# Reshaping a nanobody against prophage ps1 protein 11

The target was prophage ps1 protein 11, a transcriptional regulator, and the sequence used may represent a single domain of it.

Target sequence: MKFTSRYTLKDLRELNHLTLKQVARKVKLNRERIAELEQDSSFITIDEMFRFSKFYGLSIKYIFIGEQVDFDRKLNEYLGGTP

Starting nanobody (VHH, 124 residues): QVQLVESGGGLVQPGGSLRLSCAASGFNLGVHEMNWVRQPPGKGLEWVSGISTYSGSTTYADSVEGRFTIIRDNDKKMVYLQMTSLKTEDTAVYYCAREKYYDSDDYLEPSFVEGQGTQVTVSS

The site on the target combined the helical residues I46, F50, S53, K54, I60 and K61 with the loop residues M1, K2, R6, S42, F43, I44, T45, S59 and I65. Residues are numbered sequentially along each chain, with no antibody numbering scheme.

Every structure and every effect on binding described here was computed, not measured. In each round, a script mutated the best design so far, called the parent.

## Round 1: F112G

With F112G in place, the binder was predicted to outperform the starting design. The original nanobody, with F112 near the end of CDR3, could not be placed reliably on the target. The variant could, and its G112 lay in light contact with target D47 and F50. Removing the ring may have made room for this target helix. F112G was carried forward.

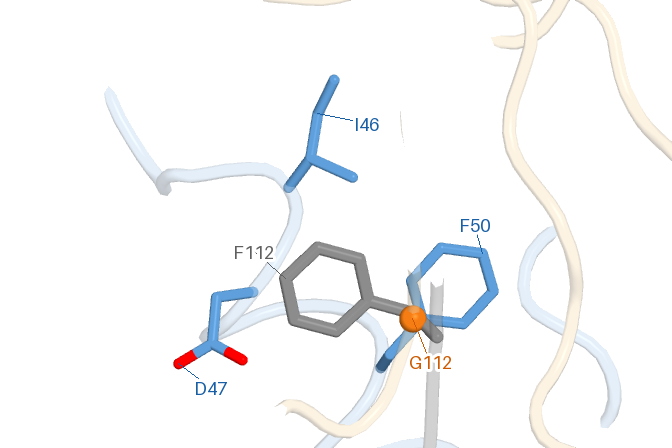
F112G beside target I46, D47 and F50, with the old side chain in gray, the new one in orange and target residues in blue. Only one of the repeated predictions is pictured each time, with dashes for its possible hydrogen bonds; the text counts only contacts that most of the models share.

## Round 2: E33N and P110S

E33N with P110S probably impaired binding severely, according to the model. In the parent, E33 in CDR1 formed a salt bridge with target K61 and a hydrogen bond to target S59, while P110 in CDR3 only grazed target D47. The variant had no dependable binding mode. Losing the charge opposite K61 was a plausible cause, although the mutations were not separated. The parent stayed.

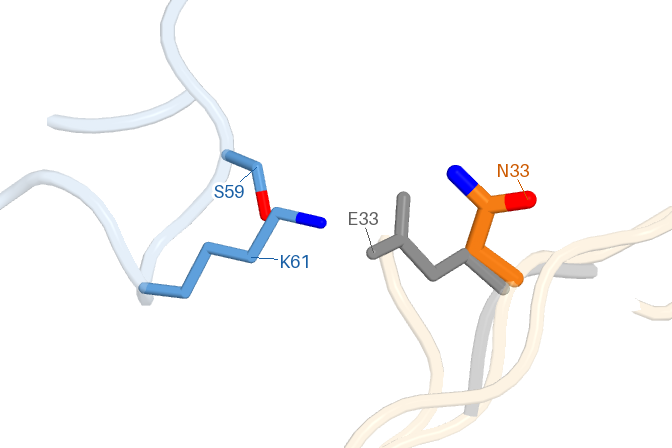
E33N with target S59 and K61.

## Round 3: K100P and S111N

The CDR3 pair K100P and S111N gave a better predicted binder. K100 had made no lasting contact, whereas P100 rested against target F50 and K54. Proline offers a compact nonpolar surface, and it also removed a positive charge near a target lysine.

S111 had packed against target F50 and R51, with hydrogen bonds involving backbone atoms to D47 and R51, but N111 merely brushed target K54. Binder V37, L45 and T59 also lost their respective contacts with target I46, S42 and K61. The proline's packing may have outweighed these losses, but neither mutation was tested alone. Both were kept.

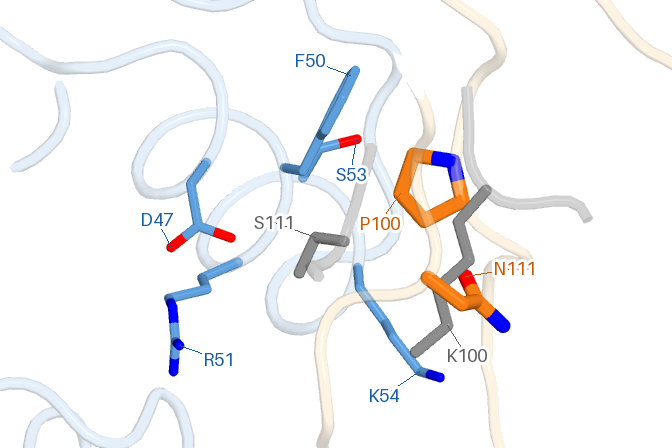
K100P and S111N with target D47, F50, R51, S53 and K54.

## Round 4: P100I and S104D

With P100I and S104D in place, the modelled binder appeared to fall far below the parent. I100 still lay against target F50 and K54, and position 104 in CDR3 made no stable contact before or after. Binder V37 regained target I46, but binder E99 lost its packing on target S59 and its hydrogen bonds to S59 and the I60 backbone. Proline's rigidity may have helped position its neighbor. Neither mutation was retained.

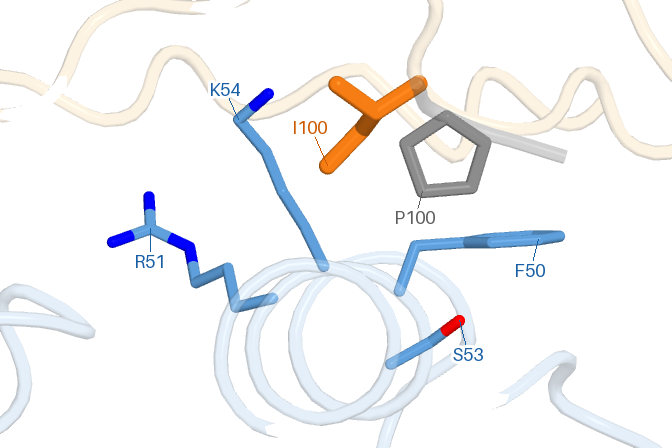
P100I with target F50, R51, S53 and K54.

## Round 5: Y107W and G112I

The Y107W and G112I variant was expected to bind more weakly than the parent. Y107 in CDR3 had no consistent partner, while W107 packed against target K54 and F55. I112 skimmed target D47 as well as the F50 that glycine had grazed. Meanwhile, binder E33 lost its hydrogen bond to target S59, and binder E99 its packing on target I60. The added aromatic contact apparently did not cover the pair's costs, and the parent remained.

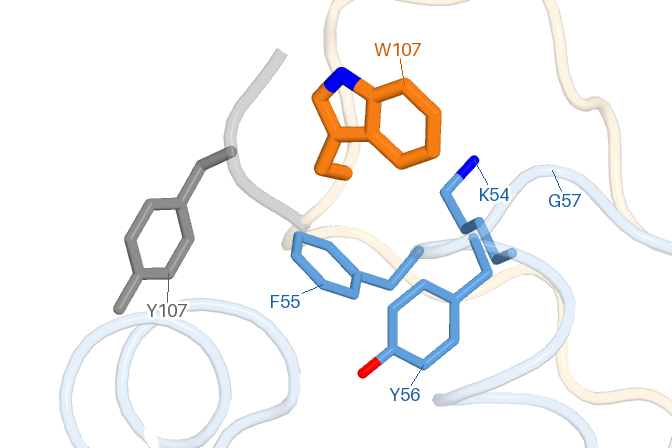
Y107W with target K54, F55, Y56 and G57, the old binder superimposed on the new pose.

## Round 6: E99T

Once E99T was in the sequence, predicted affinity was far lower. E99, at the start of CDR3, had hydrogen-bonded to target S53, S59 and the I60 backbone while packing against S59 and I60. T99 only leaned on target F50. Binder E33 also lost its bonds to target S59 and K61, and binder W47 left target M1. Threonine was probably too short to replace a carboxylate that accepted hydrogen bonds from hydroxyls and backbone alike. E99 stayed.

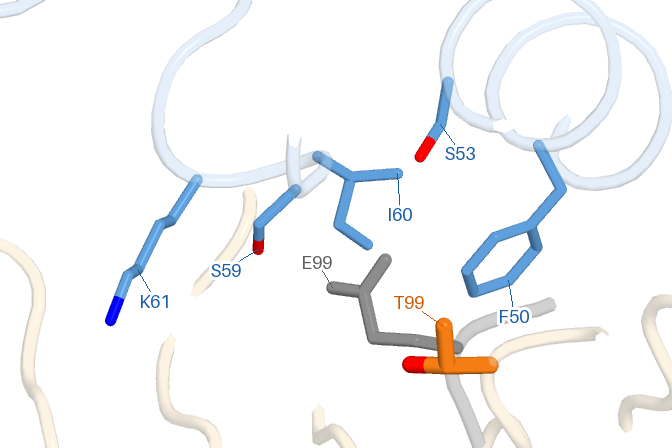
E99T with target F50, S53, S59, I60 and K61.

## Round 7: E99M and Y101W

Combining E99M with Y101W in CDR3 produced a much worse predicted binder. The variant could not be positioned with confidence. Methionine has roughly glutamate's reach but cannot reproduce its hydrogen bonds to target S53, S59 and I60, which may explain the result. Y101 had only brushed target K54, though a bulkier ring there could also have interfered. The pair was dropped.

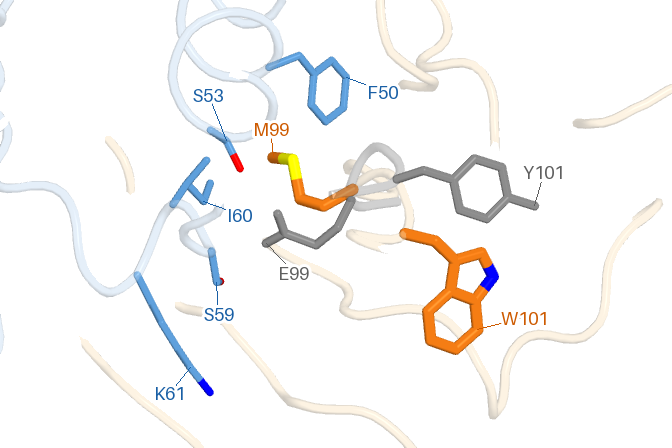
E99M and Y101W with target F50, S53, S59, I60 and K61.

## Round 8: N35Y

With N35Y in place, the binder appeared in the model to underperform the parent. N35, where CDR1 meets the framework, had packed against target I60. Tyrosine kept that contact, reached target F50 and hydrogen-bonded to target S59, and binder V37 met target I46. However, binder E33 lost its bond to S59, and binder E99 lost its S59 packing and its bond to the I60 backbone. The large ring may have crowded out more valuable interactions. N35Y was set aside.

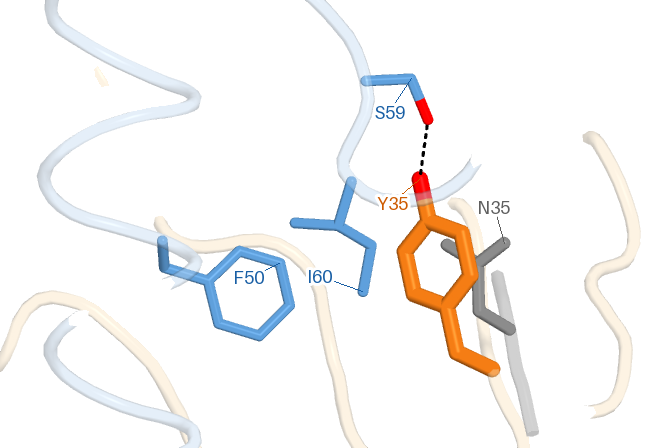
N35Y with target F50, S59 and I60.

## Round 9: E99K and Y107R

The variant carrying E99K and Y107R was expected to bind far more weakly than the parent. No reliable complex emerged. Lysine replaced the acceptor for target S53, S59 and the I60 backbone with a positive donor, in a region already holding target K54 and K61. Y107 had made no steady contact, but arginine added further positive charge. Lost hydrogen bonds and repulsion were both plausible causes. The parent was unchanged.

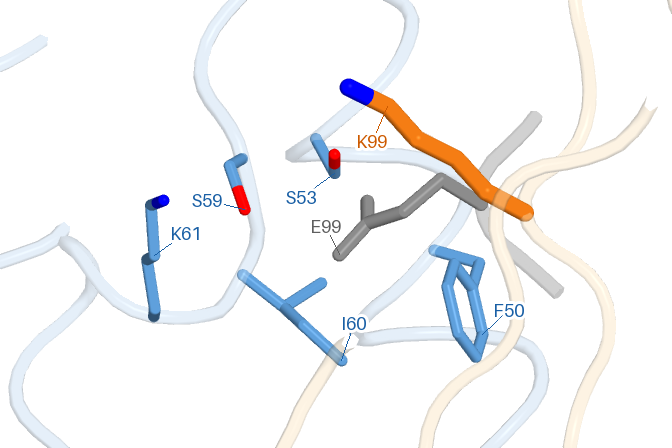
E99K with target F50, S53, S59, I60 and K61.

## Round 10: P100L and E109Q

Once P100L and E109Q were introduced, computed affinity was lower. L100 kept proline's packing against target F50 but not against K54. E109 in CDR3 had hydrogen-bonded to target K54 through its backbone, whereas Q109 had no persistent contact. Binder W47 gained packing on target R6. Since glutamine has the same backbone as glutamate, the lost bond suggested a shift of the loop, which either mutation could have caused. Both were discarded.

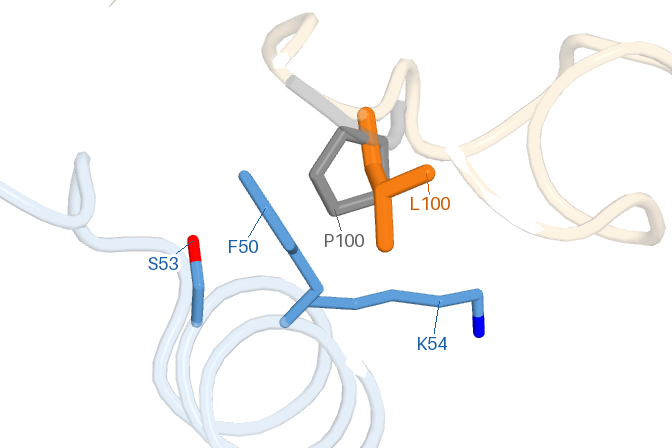
P100L with target F50, S53 and K54.

## Round 11: N35I and N111L

With N35I and N111L in place, the binder was predicted to underperform the parent. I35 packed against target F50 in addition to I60, and L111 traded a glancing contact with target K54 for packing on R51. Yet binder E33 lost its hydrogen bond to target S59, and binder E99 lost both its packing on target I60 and its bond to that backbone. As in round 8, added nonpolar contact seemed a poor exchange for disturbing E99. The parent stood.

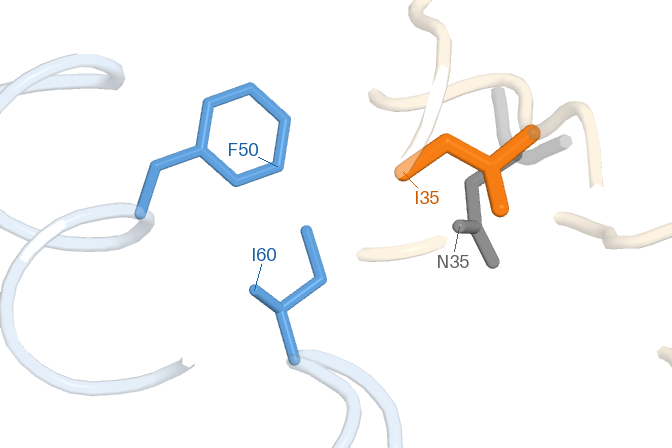
N35I with target F50 and I60.

## Round 12: N35V and P110S

N35V with P110S probably improved binding, as modelled. Both positions made lighter contact than before: V35 only grazed target I60, and S110 brushed target K54 where proline had packed against R51. The gains came elsewhere, as binder V37 settled on target I46, binder E109 formed a salt bridge with target K54, and binder N111 hydrogen-bonded to the same lysine.

Binder E33 lost its bond to target S59, and binder E99 lost its packing on target I60 but kept the bond to its backbone. A small valine and a freer loop may have allowed a better fit, though the credit could not be divided. Both mutations entered the parent.

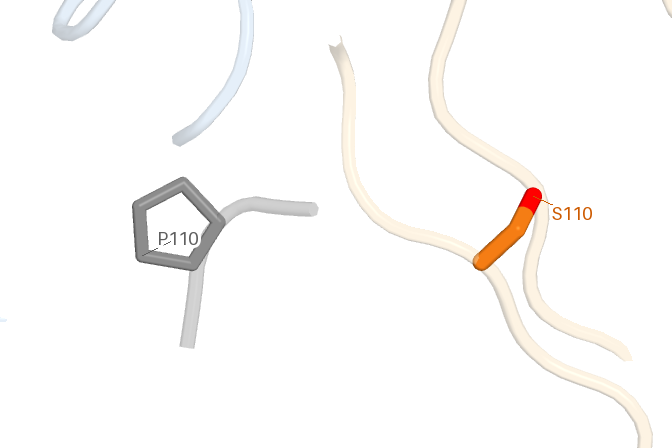
P110S, with the old binder superimposed on the new pose and no target residue near enough to draw.

## Round 13: E109N

The CDR3 mutation E109N was predicted to be roughly neutral. E109 had packed against target K54 and formed a salt bridge with it, while the shorter, uncharged N109 held no regular contact. That bridge therefore seemed to contribute little, as is common where water competes for charged groups. The parent kept E109.

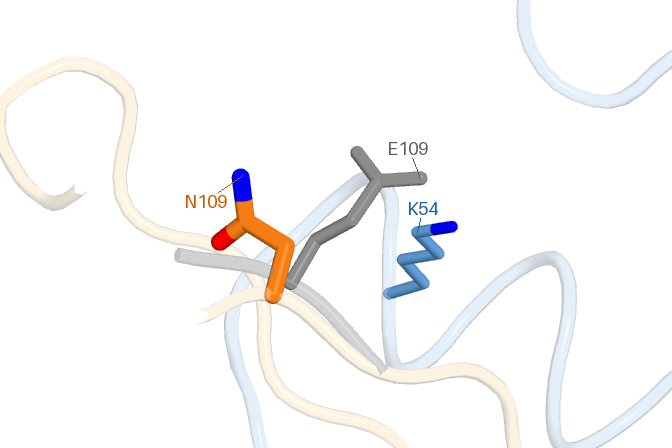
E109N with target K54.

## Round 14: N111Y

With N111Y in place, the modelled binder appeared to match the parent. Tyrosine packed against target K54 instead of hydrogen-bonding to it, and the salt bridge from binder E109 disappeared. In exchange, binder S110 and the backbone of binder Y101 bonded to K54, and binder Y102 met target G57. The loop apparently had comparable ways to engage this lysine. N111Y was not adopted.

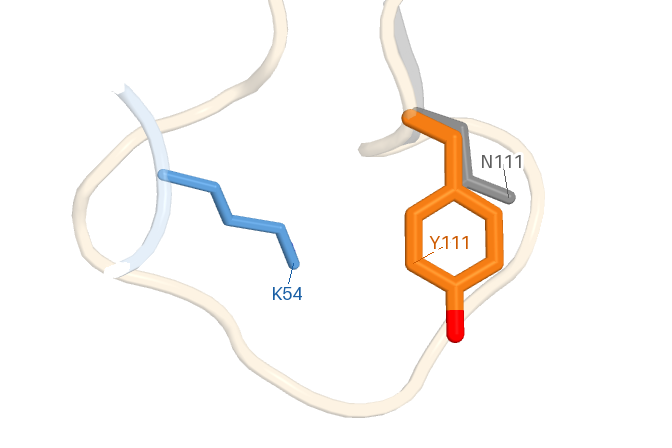
N111Y with target K54.

## Round 15: G112I

The G112I variant was expected to bind much more weakly than the parent. Where glycine had scarcely met target F50, isoleucine pressed against F50 and R51. Binder E99 and Y102 gained packing on target F50 and G57, respectively, but the backbone hydrogen bond between binder Y60 and target M1 vanished, as did the bonds from binder E109 and N111 to target K54. Together with round 1, this suggested that bulk here shifted the binder's seating. G112 was retained.

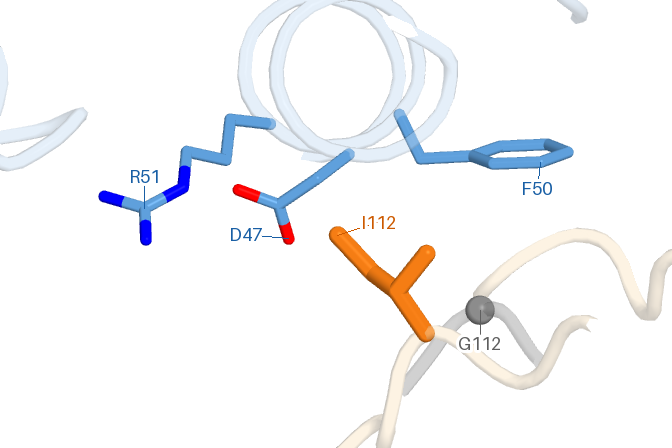
G112I with target D47, F50 and R51.

## Round 16: P100T and G112E

Once P100T and G112E were in the sequence, predicted affinity dropped sharply. T100 only grazed target K54, giving up proline's packing there and on F50, and E112 found no stable partner. Binder E109 and N111 lost their bonds to K54, although the backbone of binder Y107 gained one. Poorer packing at 100 or an unpaired charge at 112 could each have contributed. Neither mutation was kept.

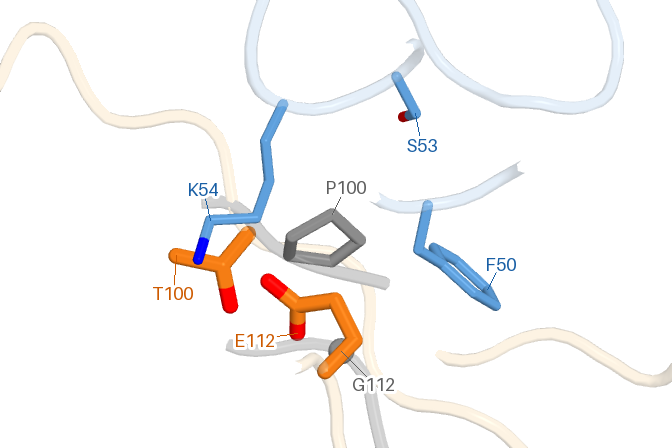
P100T and G112E with target F50, S53 and K54.

## Round 17: E33Q and E99R

With E33Q and E99R in place, the binder was predicted to fall far short of the parent. E33 had paired with target K61, and E99 had bonded to target S59 and the I60 backbone, but the variant had no trustworthy placement. Neutralizing one acid and reversing the other probably spoiled the match to this polar, positively charged patch. Both glutamates stayed.

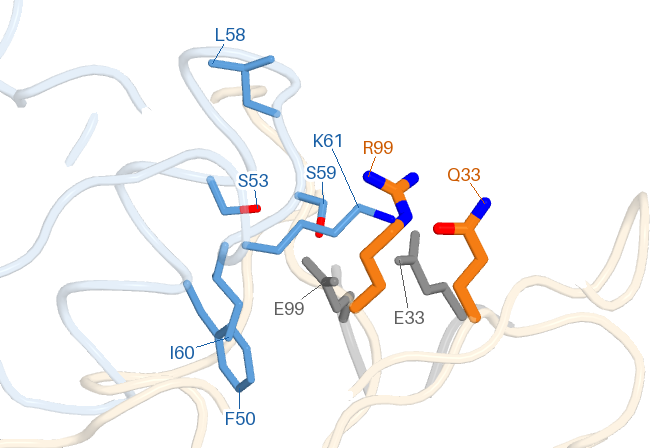
E33Q and E99R with target F50, S53, L58, S59, I60 and K61, the variant superimposed on the earlier design's pose.

## Round 18: T53G and L108R

T53G with L108R probably improved binding, by the computed comparison. Neither binder position 53 in CDR2 nor 108 in CDR3 made sustained contact with the target, before or after. The only gain was renewed packing of binder E99 against target I60. An indirect effect on loop shape was possible, but the contacts did not establish a cause. Both mutations were carried forward.

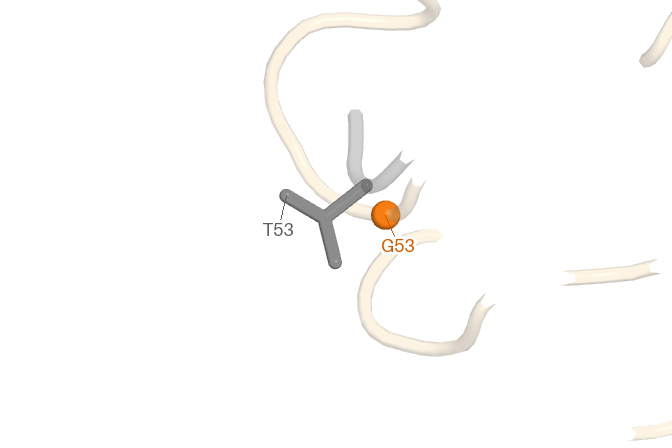
Binder mutation T53G, with no target residue near enough to draw.

## Round 19: E99P

Placing E99P at the start of CDR3 gave a far worse predicted binder. Proline packed against target F50 but supplied none of glutamate's hydrogen bonds or packing at target S59 and I60. The salt bridge from binder E33 to target K61 and the backbone bond from binder Y60 to target M1 were lost too. As with threonine, contact with F50 seemed no substitute for the carboxylate. The parent was retained.

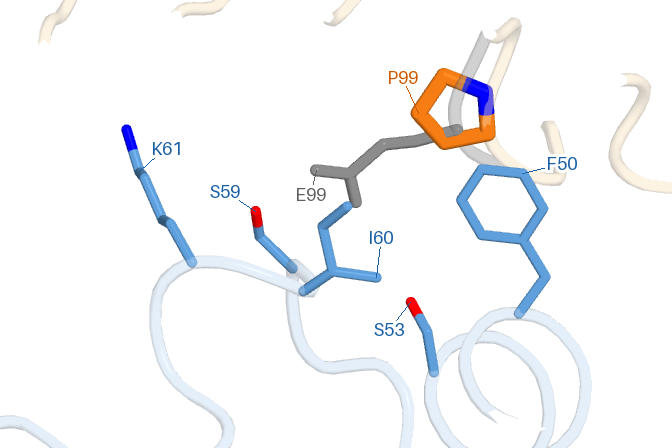
E99P with target F50, S53, S59, I60 and K61.

## The final design and the target's preferences

The best design came from round 18 and carried N35V, T53G, K100P, L108R, P110S, S111N and F112G. It was predicted to bind far better than the starting nanobody, with a confidently modelled interface.

Final sequence: QVQLVESGGGLVQPGGSLRLSCAASGFNLGVHEMVWVRQPPGKGLEWVSGISGYSGSTTYADSVEGRFTIIRDNDKKMVYLQMTSLKTEDTAVYYCAREPYYDSDDYRESNGVEGQGTQVTVSS

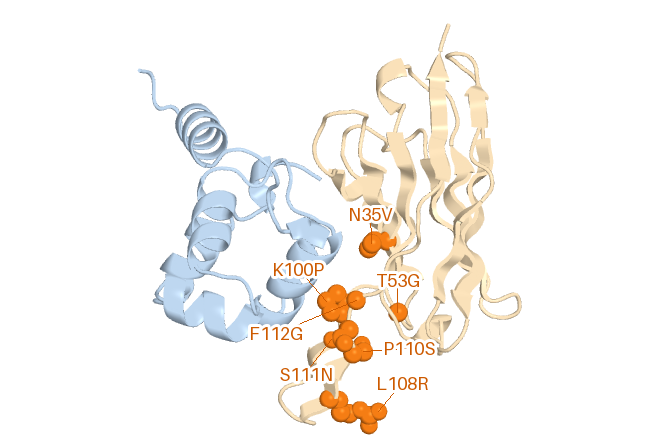
The whole final complex, with the target in pale blue, the binder in pale orange and side chains that differ from the start as orange spheres.

Above all, the predictions favored glutamate at binder position 99, hydrogen-bonded to target S59 and the I60 backbone. Every variant that replaced it fared far worse. They also favored binder E33 opposite target K61, although that residue was only changed alongside others.

Mostly nonpolar packing supported these acids. Binder V37, L45, Y95 and E114 gathered around target I46, with L45 also covering target I44 and T45. Binder W47 lay against target I60 and K61, and binder A97 against target F50, while binder Y60 and D62 hydrogen-bonded to the backbone of target M1. None of these binder positions was varied.

Beside target F50, the predictions favored glycine at binder position 112 and, on evidence from paired mutations, proline at 100. A small residue such as valine suited binder position 35, while 109 and 111 tolerated changes in their contacts with target K54. The models argued against removing or reversing the charges at binder positions 33 and 99, adding bulk at 35 or 112, and gaining packing at the expense of E99's hydrogen bonds.